Interviewer: What is the target?

Designer: It is a bacterial chaperone of the HypC/HybG/HupF family, which helps hydrogenases mature.

Interviewer: The binder is a nanobody, and both chains are numbered sequentially, without an antibody numbering scheme.

The target sequence is: MCLAVPYRIISKDKNKAIADVFGVKKEIDIRIIEDVKIDEYVLVHAGFAIQRVSQEEAKETLELLTELCENVE

The starting nanobody is: QVQLVESGGGVVQPGRSLRLSCAASGSIDNILDMGWYRQAPGKQRELVASIYIAIEEENYADSVKGRFTISRDNSKNTMYLQMNSLKPEDTAVYYCYADQLKPLSYYIYMFVKYWGQGTQVTVSS

Predicted structure:
Amino acid sequence: MCLAVPYRIISKDKNKAIADVFGVKKEIDIRIIEDVKIDEYVLVHAGFAIQRVSQEEAKETLELLTELCENVE
Amino acid sequence: QVQLVESGGGVVQPGRSLRLSCAASGSIDNILDMGWYRQAPGKQRELVASIYIAIEEENYADSVKGRFTISRDNSKNTMYLQMNSLKPEDTAVYYCYADQLKPLSYYIYMFVKYWGQGTQVTVSS
């Protein structure tokens, strides 16, 4: 059981994007979500962006993580 | 909560076929991927086959490519593993799994992995 952490899209190229959370960067596949934009937040599973989350949702989740846990997986 | 129930294991001779089933029930919304692992005595559990639901992308271990086929029947929430040309090295306990995106609250989500009980497959003369 693992908390789903929102990552911010910092760059993209075709079906791939670089996403960031707390300075940790990952290359992810963005085929599942139509037209992901720079600075949008997404949930990531198995290397795929699987669901878009709003700026407000991401902010609240990230603030909670800062209070509860220092590691993101 | 998701419950996974495997069936179809047994004892067969080399070269024969078996079909494993994995029935999913309970709160099955937002299942992301499903698949099969196997574990032989003294070995680590290894991925055999999986399907990523949203894009229907199938993956297979090299040792089973061309012999095993994963499939789903969405109307029954059941996943299958067709195992052809079975070899003694396929002997193992086979486990189905599912990964789910589960809401914890309005803004918070969790990834939850579920496992079946396992079904024994034995390939010997």

Where is the site?

Designer: It spans the target's N-terminus from M1 to A4, a loop with R31 and I32, the stretch from L43 to V53, and a helix running through E57, E60, T61 and L64. The nanobody meets it with L32 in CDR1, Y52 and its neighbours in CDR2, and much of CDR3. All structures and outcomes here are computed predictions, untested by experiment. Each design is compared with the template, meaning the best design so far.

Interviewer: So if I introduce L32T/Y107R into the nanobody, does predicted binding go down?

Designer: Yes, it drops sharply. In the template, L32 lies against target H45 and I50, while Y107 rests on target E57 and E60 and hydrogen-bonds to T61 through its backbone. The variant has no reliable bound structure, so neither substitution can be singled out.

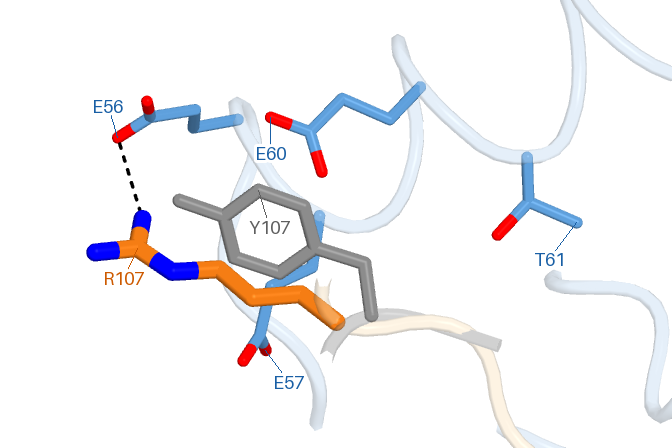
Y107R beside target E57, E60 and T61, with the old side chain gray, the new one orange and target residues blue. The close-ups each come from a single predicted structure, whose polar contacts are dashed; some don't hold up in repeat predictions, and the text doesn't count them.

Interviewer: In what direction, if any, would Y107P move predicted binding?

Designer: Upward, and this becomes the template. Proline keeps the contacts with target E57 and E60, though the bond to T61 is absent here, and binder Y106 now reaches target E57. Proline restricts the backbone, so it may help hold CDR3 in a shape that suits the helix.

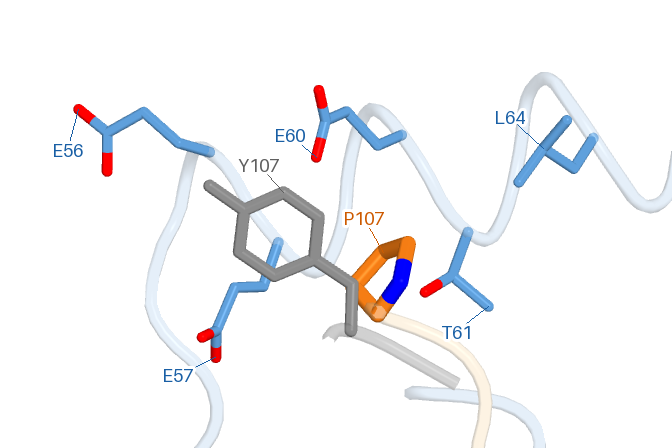
Y107P with target E57, E60, T61 and L64.

Interviewer: For Y52R/P107L, which way does modelled binding change?

Designer: Downward. Y52 nestles among target I32, H45, F48 and I50, hydrogen-bonding to both the side chain and backbone of H45. Arginine keeps I32, F48 and the backbone bond but loses the rest. L107 adds target E56, while binder Y106 leaves target E57. Either substitution could contribute.

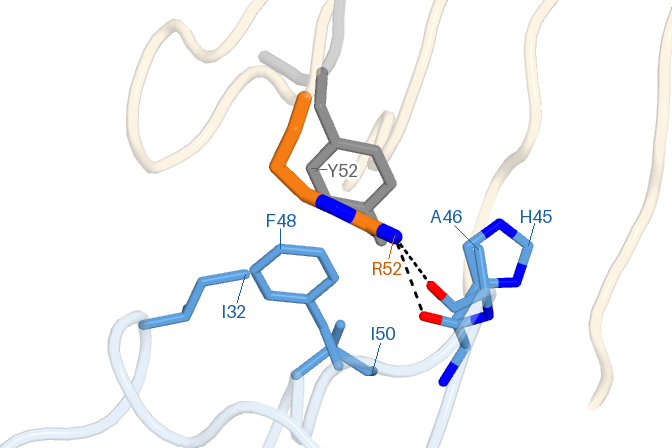
Y52R with target I32, H45, F48 and I50.

Interviewer: Is the target expected to be bound less tightly after I108F/Y109L?

Designer: No, about equally tightly, so the template stands. I108 touches target L64, whereas the larger phenylalanine also reaches L3, T61 and L65. L109 keeps the backbone bond to target A4 but loses tyrosine's contact with L43. The gain and loss may offset each other.

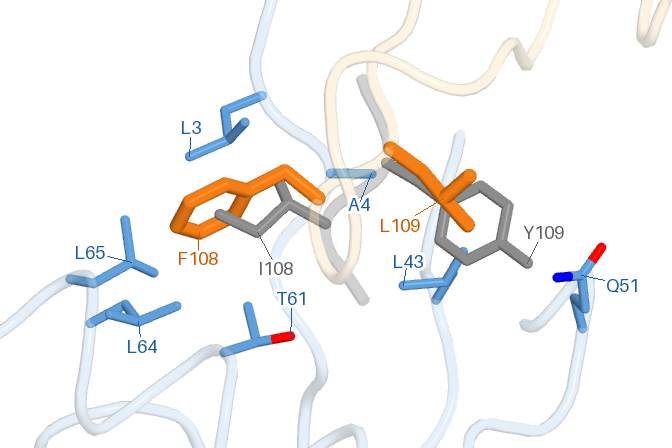
I108F/Y109L with target L3, A4, L43, L64 and L65.

Interviewer: Should P103R/M110A be considered a gain-of-binding variant?

Designer: Yes, it is predicted to gain binding, and both substitutions are carried forward. P103 has no lasting contact, but arginine forms a salt bridge with target E57 on the acidic helix. A110 still touches target M1 and L3, as methionine does. Elsewhere, the binder's own E57 loses its salt bridge to target R31. The new charge pair is a plausible cause of the gain, but it is not isolated.

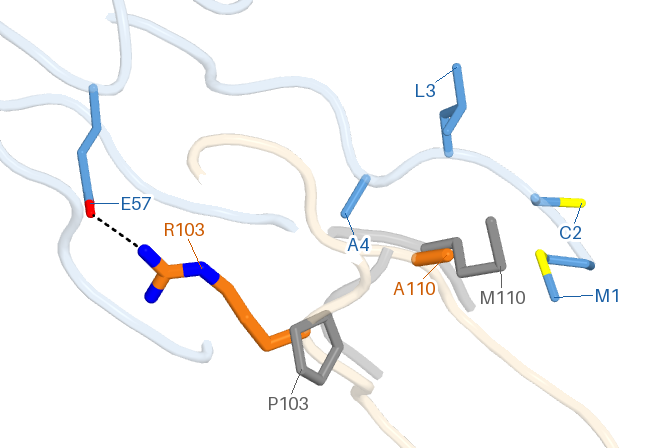
P103R/M110A with target M1, L3 and E57.

Interviewer: If I introduce Y52R/Y109S/F111S, does computed binding go down?

Designer: Yes, steeply. R52 touches target F48 and bonds to the A46 backbone, but loses H45. The serines preserve the backbone bonds to target A4 and C2, yet lose Y109's contacts with L43 and Q51 and F111's with A4 and H45. With three aromatic rings gone, backbone pairing appears insufficient.

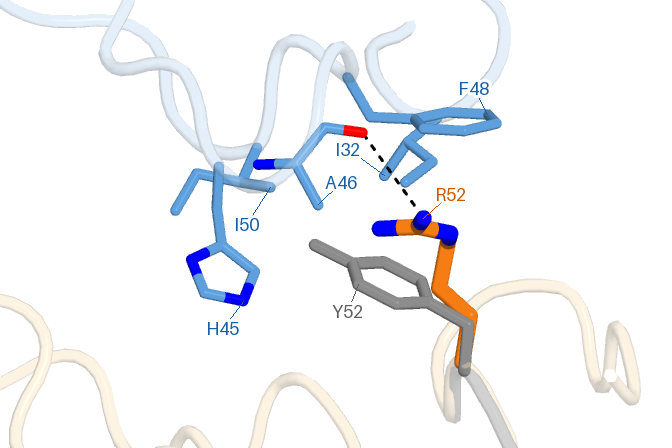
Y52R with target H45, A46 and F48.

Interviewer: In what direction would E56G/I108L/K113R move predicted binding?

Designer: Upward, and all three enter the template. I108 only grazes target L3, T61 and L64, whereas leucine settles against L64, a suitably nonpolar partner. Binder positions 56 and 113 make no persistent contact before or after, so the contacts cannot tell us their share.

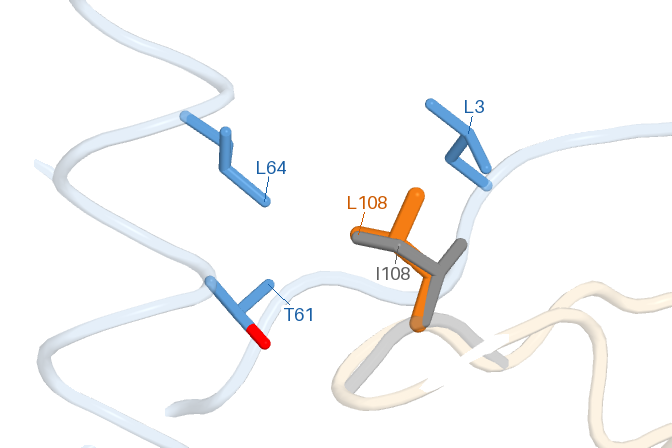
I108L with target L3, T61 and L64.

Interviewer: For Y52T/L104P/Y106F, what is the direction of any predicted change?

Designer: Downward, by a wide margin. The short threonine merely brushes target I32 and F48 and loses both bonds to H45. P104 gives up leucine's faint contact with target M1 and L3. F106 stays against target E57 and E60, but has no hydroxyl to keep tyrosine's hydrogen bond to E60. The lost polar contacts may matter along with the lost bulk.

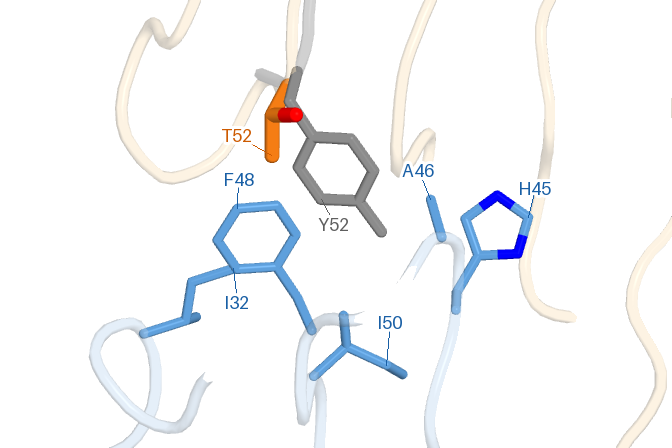
Y52T with target I32, H45 and F48.

Interviewer: Will the target be bound less tightly after Y52F/R103P/P107Y?

Designer: Yes, far less tightly in the prediction. F52 still touches target I32 and F48 and adds A46, but loses I50 and both bonds to H45. P103 removes the salt bridge to target E57. Y107 keeps most of proline's helix contacts, including a backbone bond to T61 present in this template, but loses L64. The tyrosine hydroxyl at 52 may matter, though the two reversions cloud that inference.

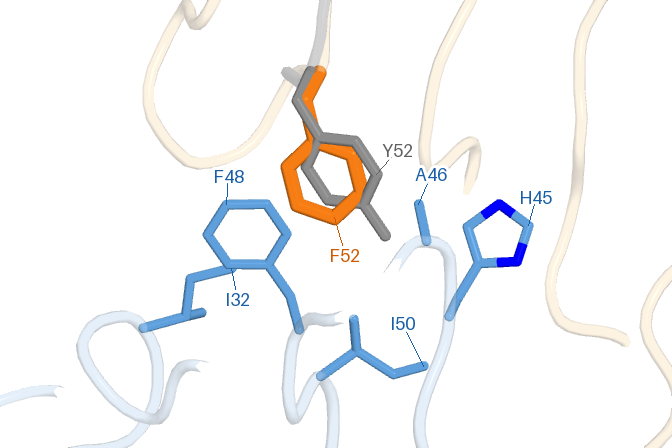
Y52F with target I32, H45, A46 and F48.

Interviewer: Does L101I count as a gain-of-binding variant?

Designer: No, it is predicted to be roughly neutral, and leucine stays. L101 touches target L43, I50 and Q51, while isoleucine keeps only I50. Binder Y109 comes to rest against Q51, which may compensate.

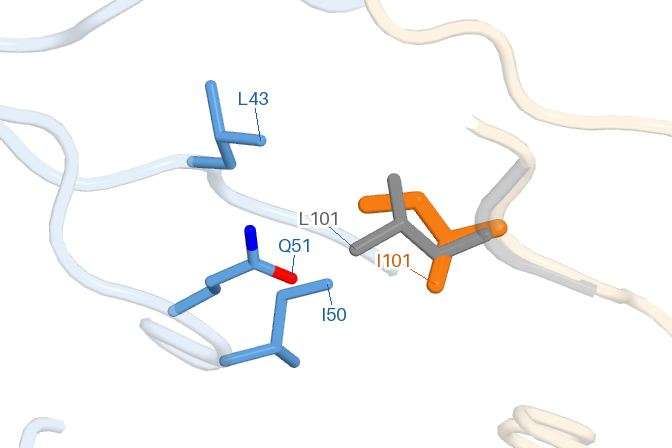
L101I with target L43, I50 and Q51.

Interviewer: So if I introduce L32N/L101N/Y109S, does modelled binding go down?

Designer: Yes, it drops heavily, and no dependable bound arrangement emerges. In the template, both leucines touch target I50, and Y109 lies on target L43 and V53 while bonding to Q51. Small polar side chains probably cover this largely hydrophobic surface poorly, but their separate effects are unknown.

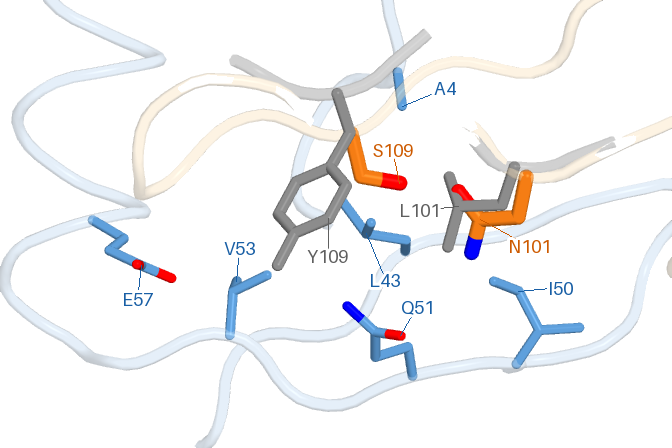
L101N/Y109S laid onto the template's pose, with target L43, I50, Q51 and V53.

Interviewer: Which way, if any, would L101E move predicted binding?

Designer: Neither way; it stays about level, and the template is kept. Glutamate only skims leucine's partners, target L43, I50 and Q51. Meanwhile binder Y109 and F111 pick up Q51 and I50, and binder E57 pairs with target R31. Close packing at 101 seems dispensable when its neighbours are intact.

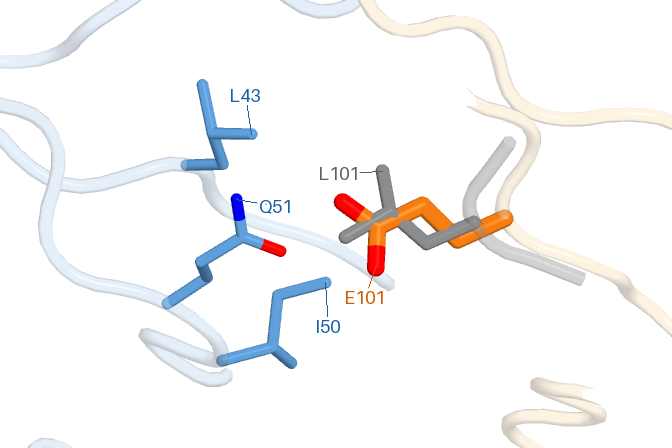
L101E with target L43, I50 and Q51.

Interviewer: For I55K, what direction does computed binding take?

Designer: Downward, and strongly. I55 lies against target R31, I32 and F48, and lysine keeps only I32. Binder A54 also loses I32, and Y52 loses I50 and its bond to the H45 side chain. A positive charge probably fits badly beside R31 and this nonpolar patch, unsettling its CDR2 neighbours.

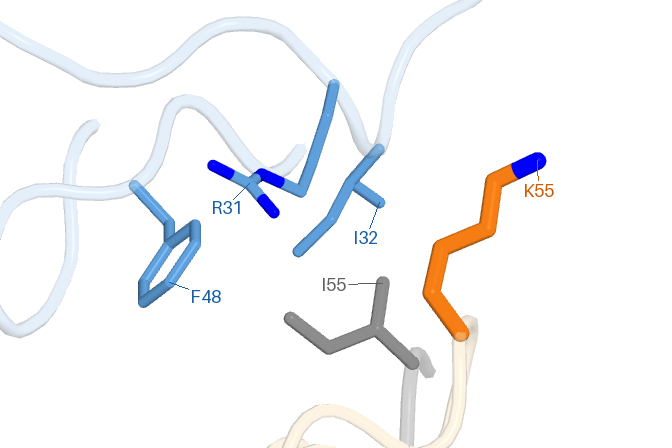
I55K with target R31, I32 and F48.

Interviewer: Is the target expected to be bound less tightly after Y106L/P107K/L108P?

Designer: Yes, much less tightly. L106 and K107 make no lasting contact, whereas Y106 and P107 together cover target E57, E60, T61 and L64. P108 touches target L3 instead of L64. This segment loses its hold on the helix, perhaps because moving the proline reshapes the loop.

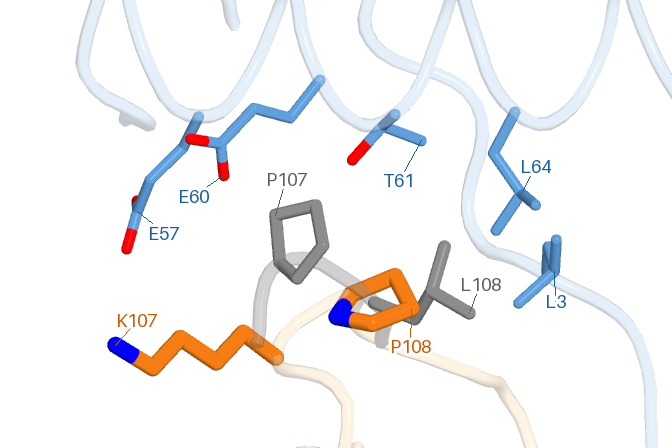
P107K/L108P with target L3, E57, E60, T61 and L64.

Interviewer: Should A54S be considered a gain-of-binding variant?

Designer: No, predicted binding is essentially unchanged, and alanine stays. A54 rests on target I32, which serine touches only lightly. This small contact appears to tolerate a slightly more polar side chain.

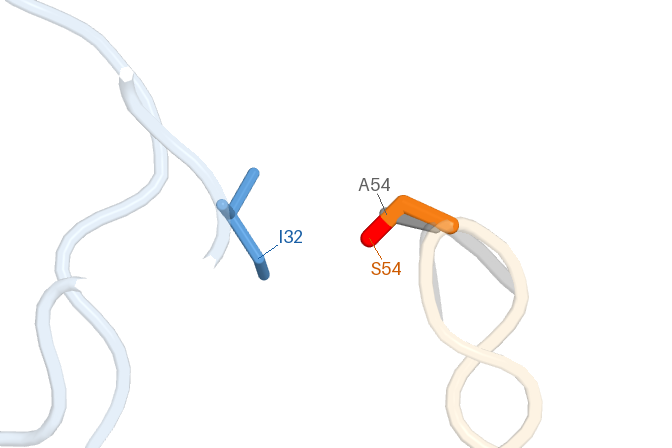
A54S with target I32.

Interviewer: If I introduce Y52M/L101H, does predicted binding go down?

Designer: Yes, it drops. Methionine keeps target I32 and F48 but loses H45 and I50. H101 loses target L43, keeps I50 and Q51, and gains a hydrogen bond to Q51. Since 101 tolerates other single substitutions, position 52 is the likelier cause.

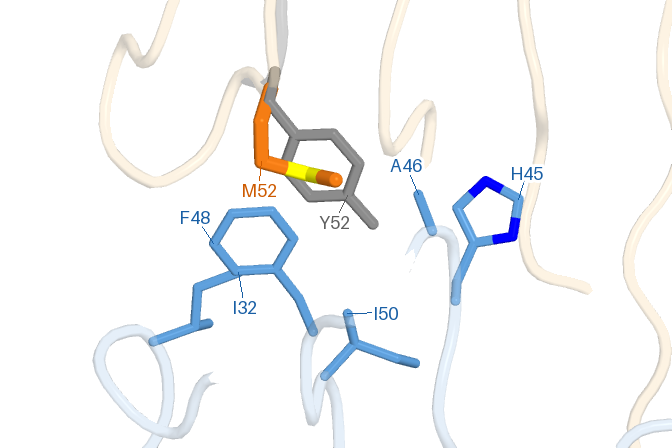
Y52M with target I32, H45, F48 and I50.

Interviewer: In what direction, if any, would E58T move modelled binding?

Designer: It stays about where it is, so the template stands. Neither side chain at this CDR2 position holds a target contact. Nearby, binder I55 loses target R31 and I32 while binder E57 pairs with R31, with little net effect.

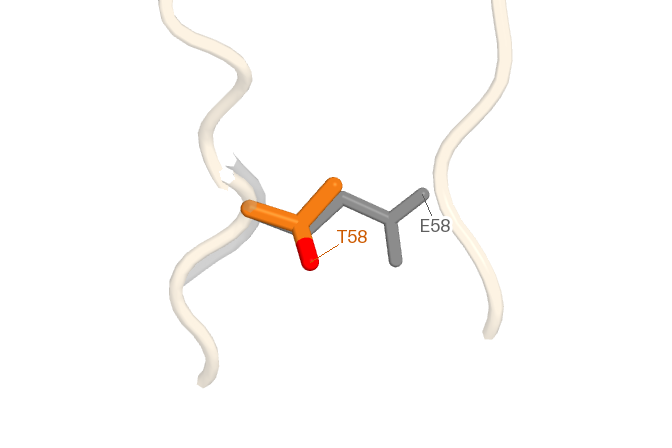
E58T, with no target residue close enough to be drawn.

Interviewer: For Y52D, which way does predicted binding change?

Designer: Downward. Aspartate retains none of tyrosine's contacts with target I32, H45, F48 and I50. Binder D33 bonds to H45 instead, as in several other designs lacking Y52, but that apparently cannot replace the ring and its hydrogen bonds.

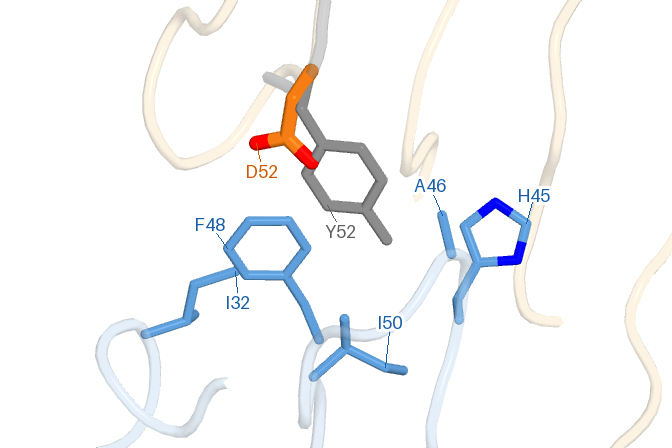
Y52D with target I32, H45, F48 and I50.

Interviewer: Which design is best overall?

Designer: The one carrying E56G/P103R/Y107P/I108L/M110A/K113R. It is predicted to bind far better than the starting nanobody, with a confidently modelled interface.

Its sequence is: QVQLVESGGGVVQPGRSLRLSCAASGSIDNILDMGWYRQAPGKQRELVASIYIAIGEENYADSVKGRFTISRDNSKNTMYLQMNSLKPEDTAVYYCYADQLKRLSYPLYAFVRYWGQGTQVTVSS

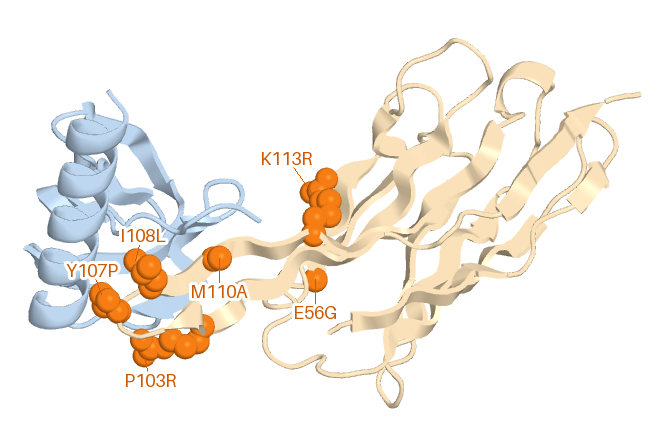
The final complex, with the target pale blue, the binder pale orange and side chains that differ from the start as orange spheres.

Interviewer: What does this target want from a binder?

Designer: The predictions favor tyrosine at binder position 52, filling the space among target I32, F48 and I50 and hydrogen-bonding to H45. Every design replacing it fares worse, though only aspartate is tried alone. Beside it, they favor nonpolar I55 over lysine. Binder L32 and D99 also meet H45, although their individual importance is unresolved.

In CDR3, they favor keeping Y109 and F111, whose backbones pair with target A4 and C2 while their rings cover the surface around L43 and H45. Along the helix, they favor proline at 107, with R103 and Y106 engaging target E57 and E60 and a hydrophobic residue at 108 against L64. Only the proline's benefit is isolated.

Binder positions 54, 58 and 101 tolerate the single substitutions tried, and alanine suffices at 110. The predictions argue against charge at 52, a positive charge at 55, replacing the segment from 106 to 108 wholesale, and trading several hydrophobic contacts for small polar side chains.